Interviewer: The target is a DUF2267 domain-containing protein from Nocardia: MTGNGHPFARAEQNARTWLDAIMQCLDTGDYHYAHRVLRAWLHLVRDRLTVDSAAHLGAQLPELLRGMYYEGWRPSDLPIRYDATEFTQHYATEAMISLSDVEHAVTCVSTALRNRFAPGTLEHALGQLPPALRELLLPAEPAPPRPAADHTITDRLECLERSVASLSDTLDRIDQRLAATTSEQTGKYETVY

The starting binder is a nanobody, numbered sequentially along its chain: ELQLVESGGGLVQAGGSLTVSCAASGFAVNSDTIGWSRQAPGKERELVAAINSEGLTPYADTVKGRFTISRDNAKNTLYLQMNSLKPEDTAMYYCAKYTREGGRPRTYWGQGTQVTVSG

Co-folded model of the target and the binder:
Amino acid sequence: MTGNGHPFARAEQNARTWLDAIMQCLDTGDYHYAHRVLRAWLHLVRDRLTVDSAAHLGAQLPELLRGMYYEGWRPSDLPIRYDATEFTQHYATEAMISLSDVEHAVTCVSTALRNRFAPGTLEHALGQLPPALRELLLPAEPAPPRPAADHTITDRLECLERSVASLSDTLDRIDQRLAATTSEQTGKYETVY
Amino acid sequence: ELQLVESGGGLVQAGGSLTVSCAASGFAVNSDTIGWSRQAPGKERELVAAINSEGLTPYADTVKGRFTISRDNAKNTLYLQMNSLKPEDTAMYYCAKYTREGGRPRTYWGQGTQVTVSG
Repeated sequence: MTGNGHPFARAEQNARTWLDAIMQCLDTGDYHYAHRVLRAWLHLVRDRLTVDSAAHLGAQLPELLRGMYYEGWRPSDLPIRYDATEFTQHYATEAMISLSDVEHAVTCVSTALRNRFAPGTLEHALGQLPPALRELLLPAEPAPPRPAADHTITDRLECLERSVASLSDTLDRIDQRLAATTSEQTGKYETVY
Repeated sequence: ELQLVESGGGLVQAGGSLTVSCAASGFAVNSDTIGWSRQAPGKERELVAAINSEGLTPYADTVKGRFTISRDNAKNTLYLQMNSLKPEDTAMYYCAKYTREGGRPRTYWGQGTQVTVSG
């Protein structure tokens, strides 16, 4: 069942809201780009924090982004002590962006998270980092950006509507593919690969 | 046992083309992000192009439209086709594998191959 009754509809909507804030800051309509930028931030920061701090930060994330945050986490070797230069290089390769875009991308994620976390939560989690890395991840606290009105509220609403529709369709296709894959594994379909 | 061996560098005239190669051993070139960085004299090493396991290929702005990264999984080799070369492309070109080991980001570097653009 798609739509309002689907158990993951609210989780999807929450994750889209956070991703849209990042996309607005990046000035992009490319959801996959914003997703890579967010994922890189979450993973590299998670791995630079102590296990306790990483867990506290993760608790502030909506359900789907928390799943992304914990993907591949191996706390037995943490924290990894890379500096701001190493962070920037790994960020660029994980997000698949140029080095010159890293500072802006990181700022966009940090701003979006700061605006959505409980006050002071991000600052507390990142307070133990070396100064150069902390300054990269916690830019000076700006006045809240006017959501530029997205310069037209209509354009933002259209973008959100397209985003919701696309993710809902994708989830439905994934569900159908999982059911078809299970049937194919049990041998009903005749395919030559 | 992991190795990255670059080859194909040389001297080329401005406006010319060159392909550099990176033979990989100890891992599959399609298993992680692999790419090219370059370092000109007196400058820091910069990412030029990369390709991830899903085939996504970002380029540095200074090379977009002129350089093409590709891989041949059967030969386990990464390529960088460089067209319309400029003197500012003169650098040592390094193949790199970007991976996570035990959750830790790790970069493996080759020895590099020199590209010199005259003119």

Designer: Every structure and change in binding described here is computed, not measured.

Interviewer: What do you predict for target engagement with the binder replacements N52→W and R100→Y?

Designer: Probably weaker engagement. In the starting binder, our baseline, N52 in CDR2 rests against target M96, while R100 in CDR3 forms salt bridges with target D47 and E94. Tyrosine lacks the charge for those bridges, and tryptophan may crowd M96. The variant has no reliable pose, and either replacement could be responsible.

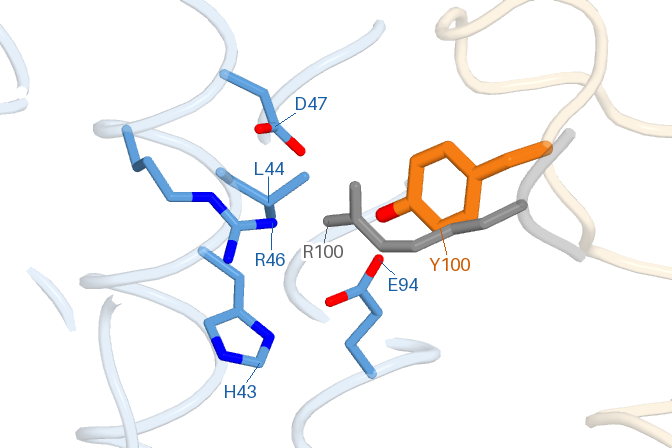
R100→Y is shown near target D47 and E94, with the old side chain gray, the new one orange and target residues blue. Dashes in these pictures mark polar contacts in a single prediction; only those that persist from model to model count as bonds in the text.

Interviewer: After R106→Q, does binding go down?

Designer: Yes, it is predicted to drop. The binder's R106, in CDR3, only grazes target H90, and the glutamine variant cannot be placed with confidence. So light a contact doesn't explain the loss.

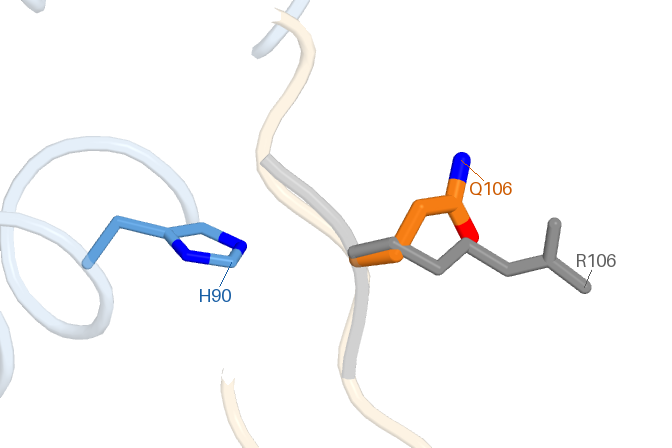
R106→Q is shown with target H90.

Interviewer: Suppose G103→W goes in. What happens to binding?

Designer: Predicted binding decreases. The binder's G103, in CDR3, brushes target D47, R74 and I80. Where tryptophan would sit is uncertain, but the loop may need glycine's small size or backbone freedom.

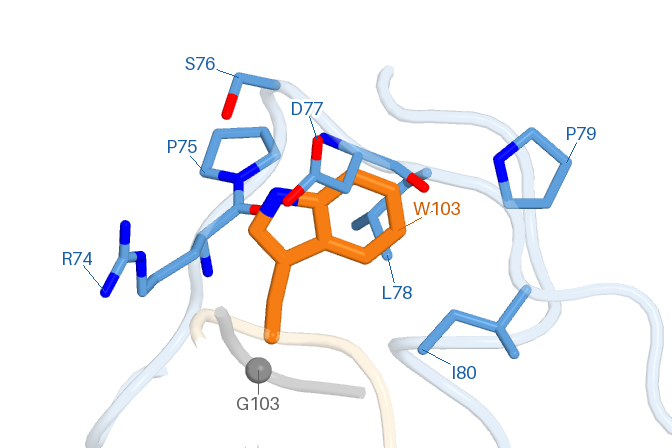
G103→W is shown with target R74, D77 and I80.

Interviewer: Tell me plainly whether Y98→R with R100→S helps or harms.

Designer: It harms predicted binding. The baseline's Y98, in CDR3, packs against target T93. This pair removes both that aromatic ring and the binder's R100 salt bridges, and no dependable pose emerges. Either loss could matter.

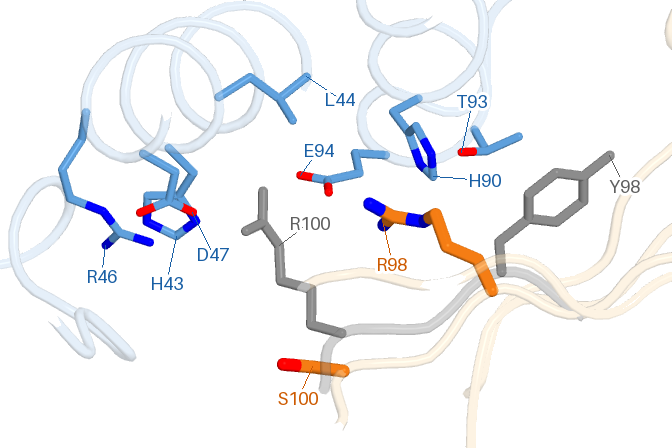
Y98→R and R100→S are shown with target D47, T93 and E94.

Interviewer: What should N52→D with R104→A do to engagement?

Designer: Probably weaken it. The binder's N52 lies against target M96, and its R104, in CDR3, against target I80. The new contacts are unresolved, but a charge may be unwelcome beside methionine, and alanine offers much less packing surface than arginine.

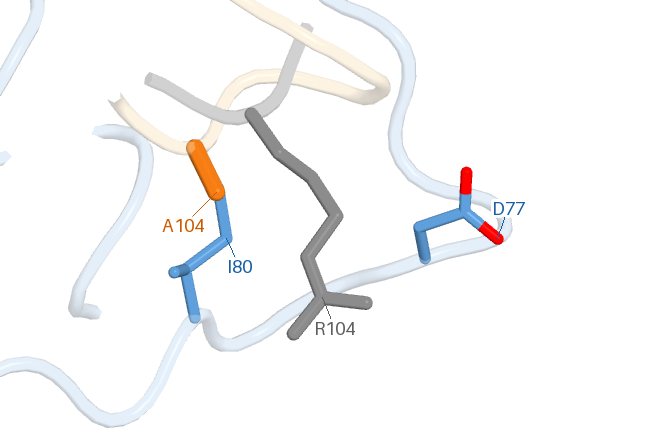
R104→A is shown with target D77 and I80.

Interviewer: Does binding fall with L56→W and R100→S?

Designer: Yes, it is expected to fall. The baseline's L56, in CDR2, packs against target R36 and M96. Tryptophan might be too bulky there, but the binder also loses its R100 salt bridges and has no convincing pose, so I cannot separate the effects.

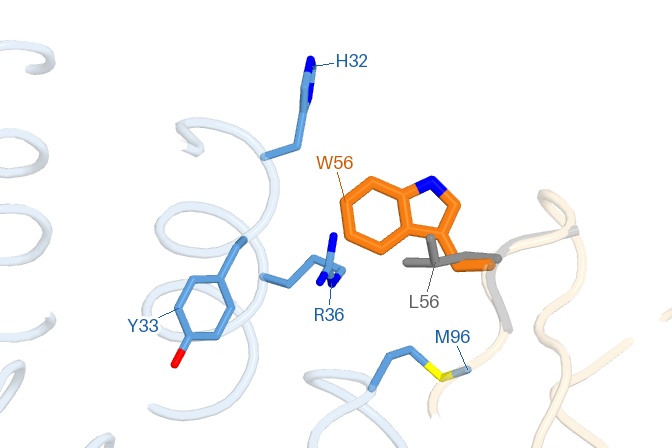
L56→W is shown with target Y33, R36 and M96.

Interviewer: What happens if R104→W and R106→S go in together?

Designer: Computed binding decreases. The binder's R104 leans on target I80, and its R106 skims target H90. Tryptophan could in principle pack against isoleucine, but no trustworthy pose shows it doing so. Removing two positive charges may also matter near the target's acidic residues.

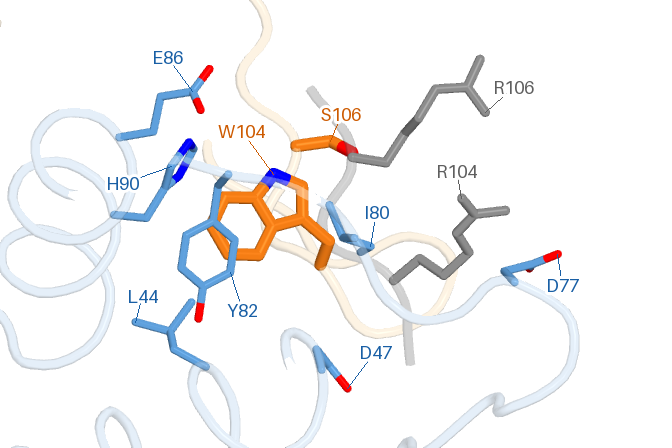
R104→W and R106→S are shown with target D77, I80 and H90.

Interviewer: Does I51→M with R100→I help or harm?

Designer: It harms, by prediction. The binder's I51, in CDR2, hardly reaches target M96, whereas its R100 pairs with target D47 and E94. I suspect the hydrophobic isoleucine beside those acids, though the placement is uncertain and neither replacement is isolated.

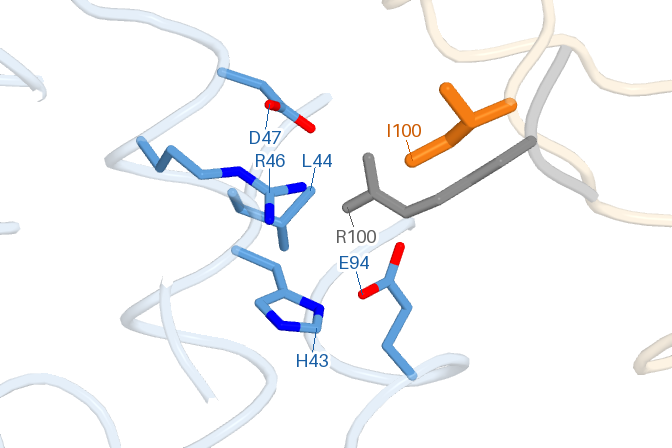
R100→I is shown with target R46, D47 and E94.

Interviewer: Predict the consequence of G102→Q with R104→F.

Designer: Probably weaker engagement. In the baseline's CDR3, G102 lightly touches target R74 and D77, and R104 meets target I80. Lost flexibility or lost charge could explain it, but there is no reliable new arrangement to inspect.

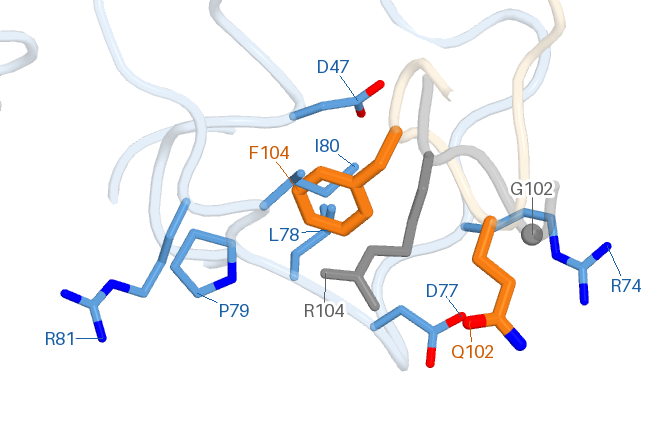
G102→Q and R104→F are shown with target R74, D77 and I80.

Interviewer: Is binding lower after P105→Y?

Designer: Yes, modelled binding is lower. The binder's P105, in CDR3, nestles against target I80, Y82 and H90, while the tyrosine variant finds no clear fit. Proline's compact ring may both suit that spot and hold the loop's shape.

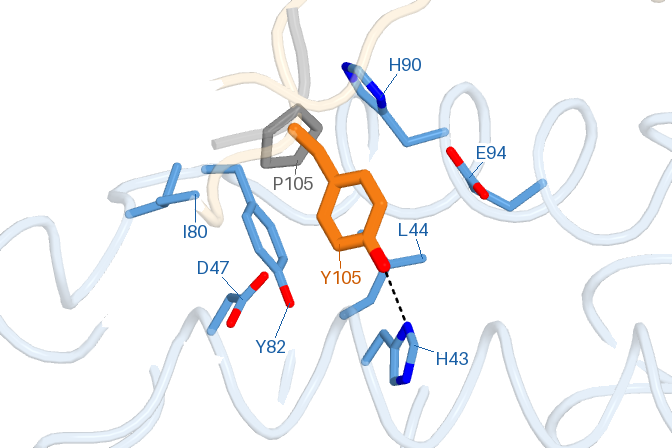
P105→Y is shown with target I80, Y82 and H90.

Interviewer: Say Y98→N and G103→R are introduced. What happens?

Designer: Binding is predicted to decrease. The binder gives up the ring lying on target T93 and the glycine grazing target D47, R74 and I80. The new arginine might repel target R74, but without a dependable pose that is conjecture.

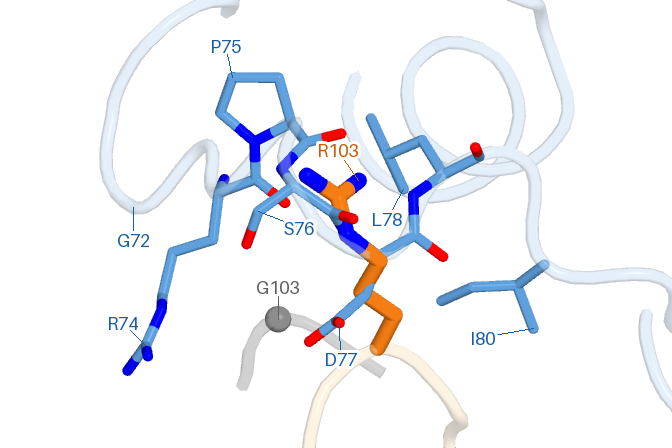
G103→R is shown with target R74, D77 and I80.

Interviewer: Plainly, do I51→K and P58→I help or harm?

Designer: They help greatly in the prediction, and this variant becomes the baseline. The binder's K51 only brushes target M96, as isoleucine did. Also in CDR2, its P58 packed against target M96, and I58 now reaches both M96 and I97. The pose shifts, and the binder's framework D61 gains a hydrogen bond to target S100. Broader hydrophobic packing plausibly contributes, though this round alone cannot divide the credit.

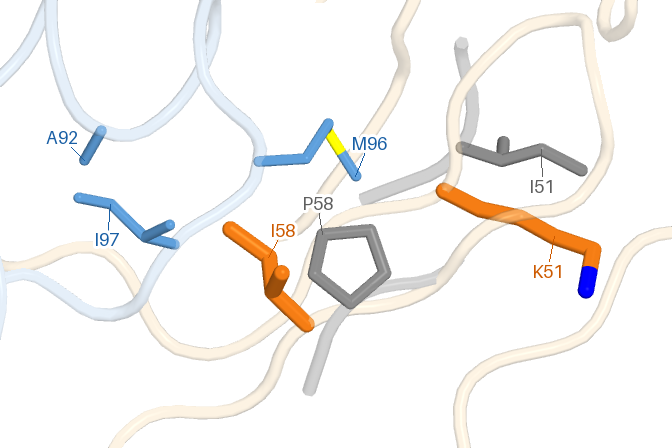
I51→K and P58→I are shown with target A92, M96 and I97.

Interviewer: From that baseline, what do you predict for R100→L with R104→N?

Designer: Probably far weaker engagement. Leucine cannot keep the salt bridges to target D47 and E94. The baseline's R104 packs against target I80 and hydrogen-bonds to the backbone of target D77, which the shorter asparagine may not reach. No credible pose remains, and both losses may count.

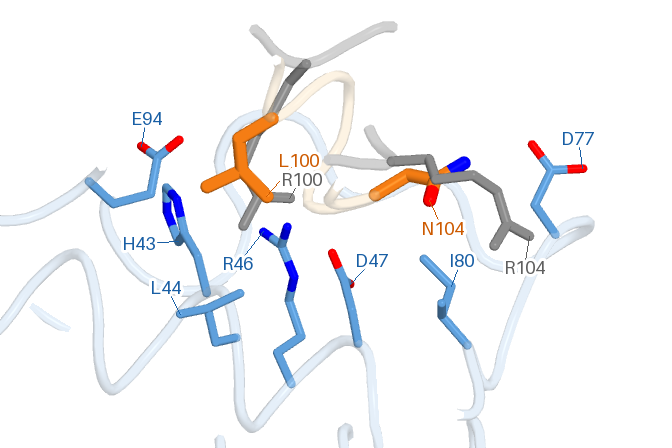
R100→L and R104→N are shown with target D47, D77, I80 and E94.

Interviewer: Does binding go down with K51→I?

Designer: No, it is predicted to stay about level, so the baseline keeps K51. The pose shifts, but either side chain only skims target M96. This variant differs from the start by P58→I alone, which points to that replacement as the source of the earlier gain.

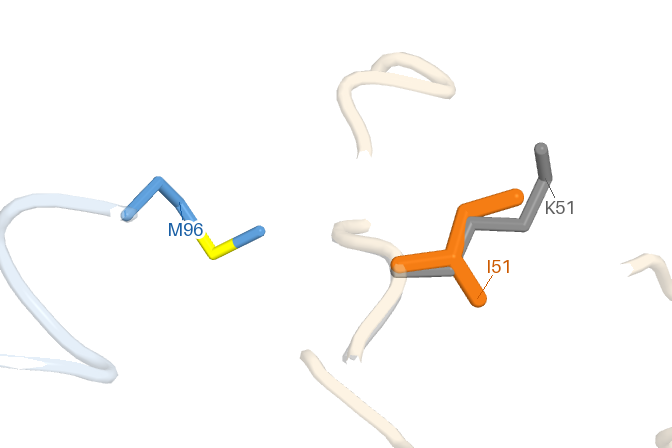
K51→I is shown with target M96.

Interviewer: What happens to binding with Y98→A and T107→D?

Designer: Predicted binding decreases sharply. The binder's A98 still meets target T93. In CDR3, its T107 only grazed target H90, whereas D107 hydrogen-bonds to H90 and packs against it and T93. But the pose shifts: binder L56 leaves target M96, binder I58 leaves target I97, and binder D61 loses its bond to target S100. Binder T33 and A50 now pack against target M96, apparently without making up for those losses.

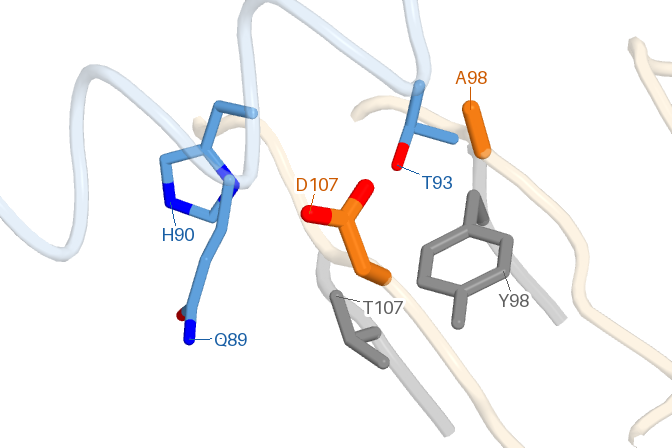
Y98→A and T107→D are shown with target Q89, H90 and T93.

Interviewer: Tell me whether I58→V helps or harms.

Designer: It helps predicted binding, and V58 joins the baseline. Like isoleucine, valine is branched and hydrophobic, and it keeps the packing against target M96 and I97 as the pose shifts. Being one carbon smaller may let it settle more comfortably, but the contacts alone don't explain the gain.

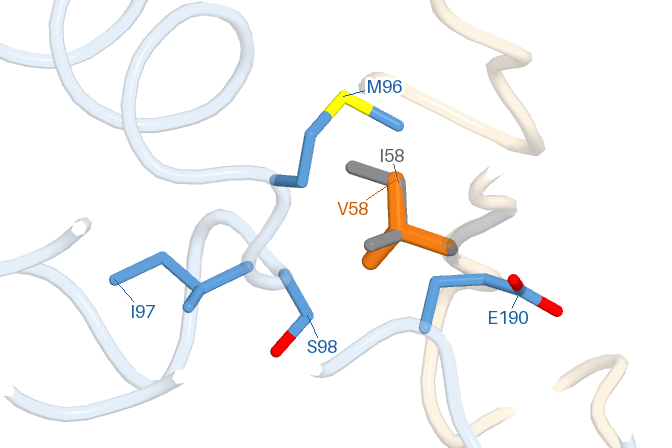
I58→V is shown with target M96, I97 and S98.

Interviewer: What consequence do you expect from R100→S?

Designer: Probably weaker engagement. The binder trades salt bridges with target D47 and E94 for a hydrogen bond to E94. The pose shifts, and binder R104 gains packing against target D77. Arginine sits close to the like-charged target R46, yet its attraction to the acids seems to outweigh that repulsion.

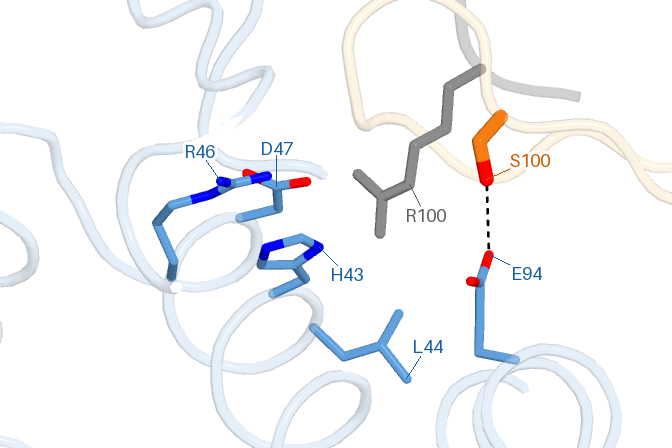
R100→S is shown with target R46, D47 and E94.

Interviewer: Does binding drop after R100→N?

Designer: Yes, it is predicted to drop steeply. Asparagine also exchanges the salt bridges for a hydrogen bond to target E94. In the shifted pose, the backbone of binder G103 hydrogen-bonds to target R46 and the backbone of target G72, binder P105 packs against target L44, and binder D61 escapes the like charge of target D101. The lost bridges probably outweigh all that, though the contacts don't explain why asparagine fares worse than serine.

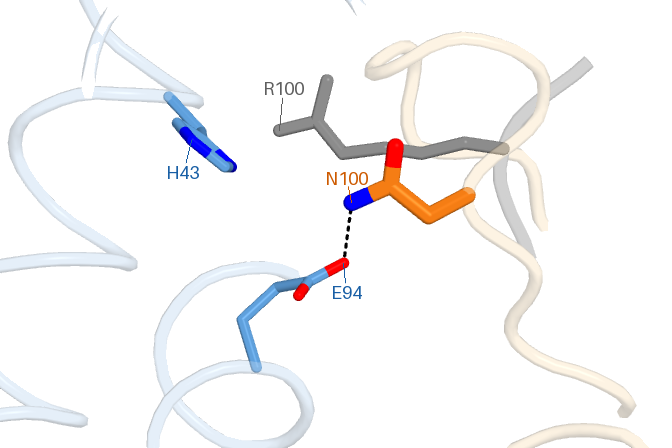
R100→N is shown with target H43 and E94.

Interviewer: Which design is best overall?

Designer: The one carrying I51→K and P58→V, which has a confidently modelled interface and is predicted to bind far better than the start: ELQLVESGGGLVQAGGSLTVSCAASGFAVNSDTIGWSRQAPGKERELVAAKNSEGLTVYADTVKGRFTISRDNAKNTLYLQMNSLKPEDTAMYYCAKYTREGGRPRTYWGQGTQVTVSG

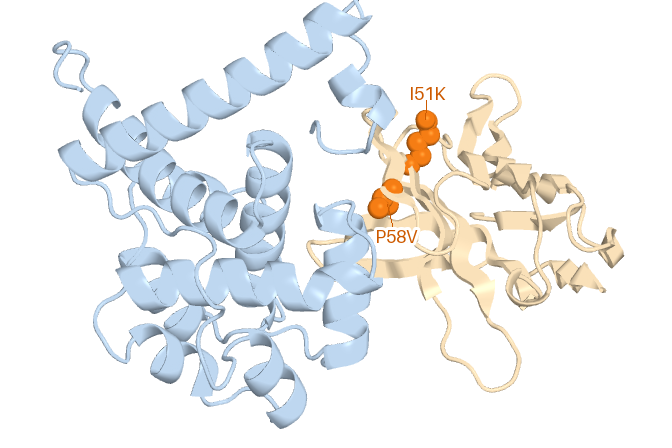
The final complex is shown with the target pale blue, the binder pale orange and the changed side chains, K51 and V58, as orange spheres.

Interviewer: What does this target want from a binder?

Designer: The predictions favor a compact, branched hydrophobic side chain at binder position 58, against target M96 and I97, with valine ahead of isoleucine and both well ahead of proline. Binder N52 and L56 also cover target M96, while binder position 51 accepts lysine or isoleucine. From the framework, L47 packs against target T93 and L99, and D61 hydrogen-bonds to target S100 despite the nearby target D101.

In CDR3 they favor arginine at 100, pairing with target D47 and E94, where neutral hydrogen bonders fall short. They also favor keeping the binder's small G103 and its P105, which rests on target H90, since a large aromatic at either position weakens predicted binding. Binder Y98 against target T93 and binder R104 against target I80 look worth retaining, though they change only alongside other replacements. Binder R106 is preferred to glutamine for unclear reasons. Above all, the predictions discourage removing the charge at binder position 100, or gaining local contacts at the expense of CDR2's packing against target M96 and I97.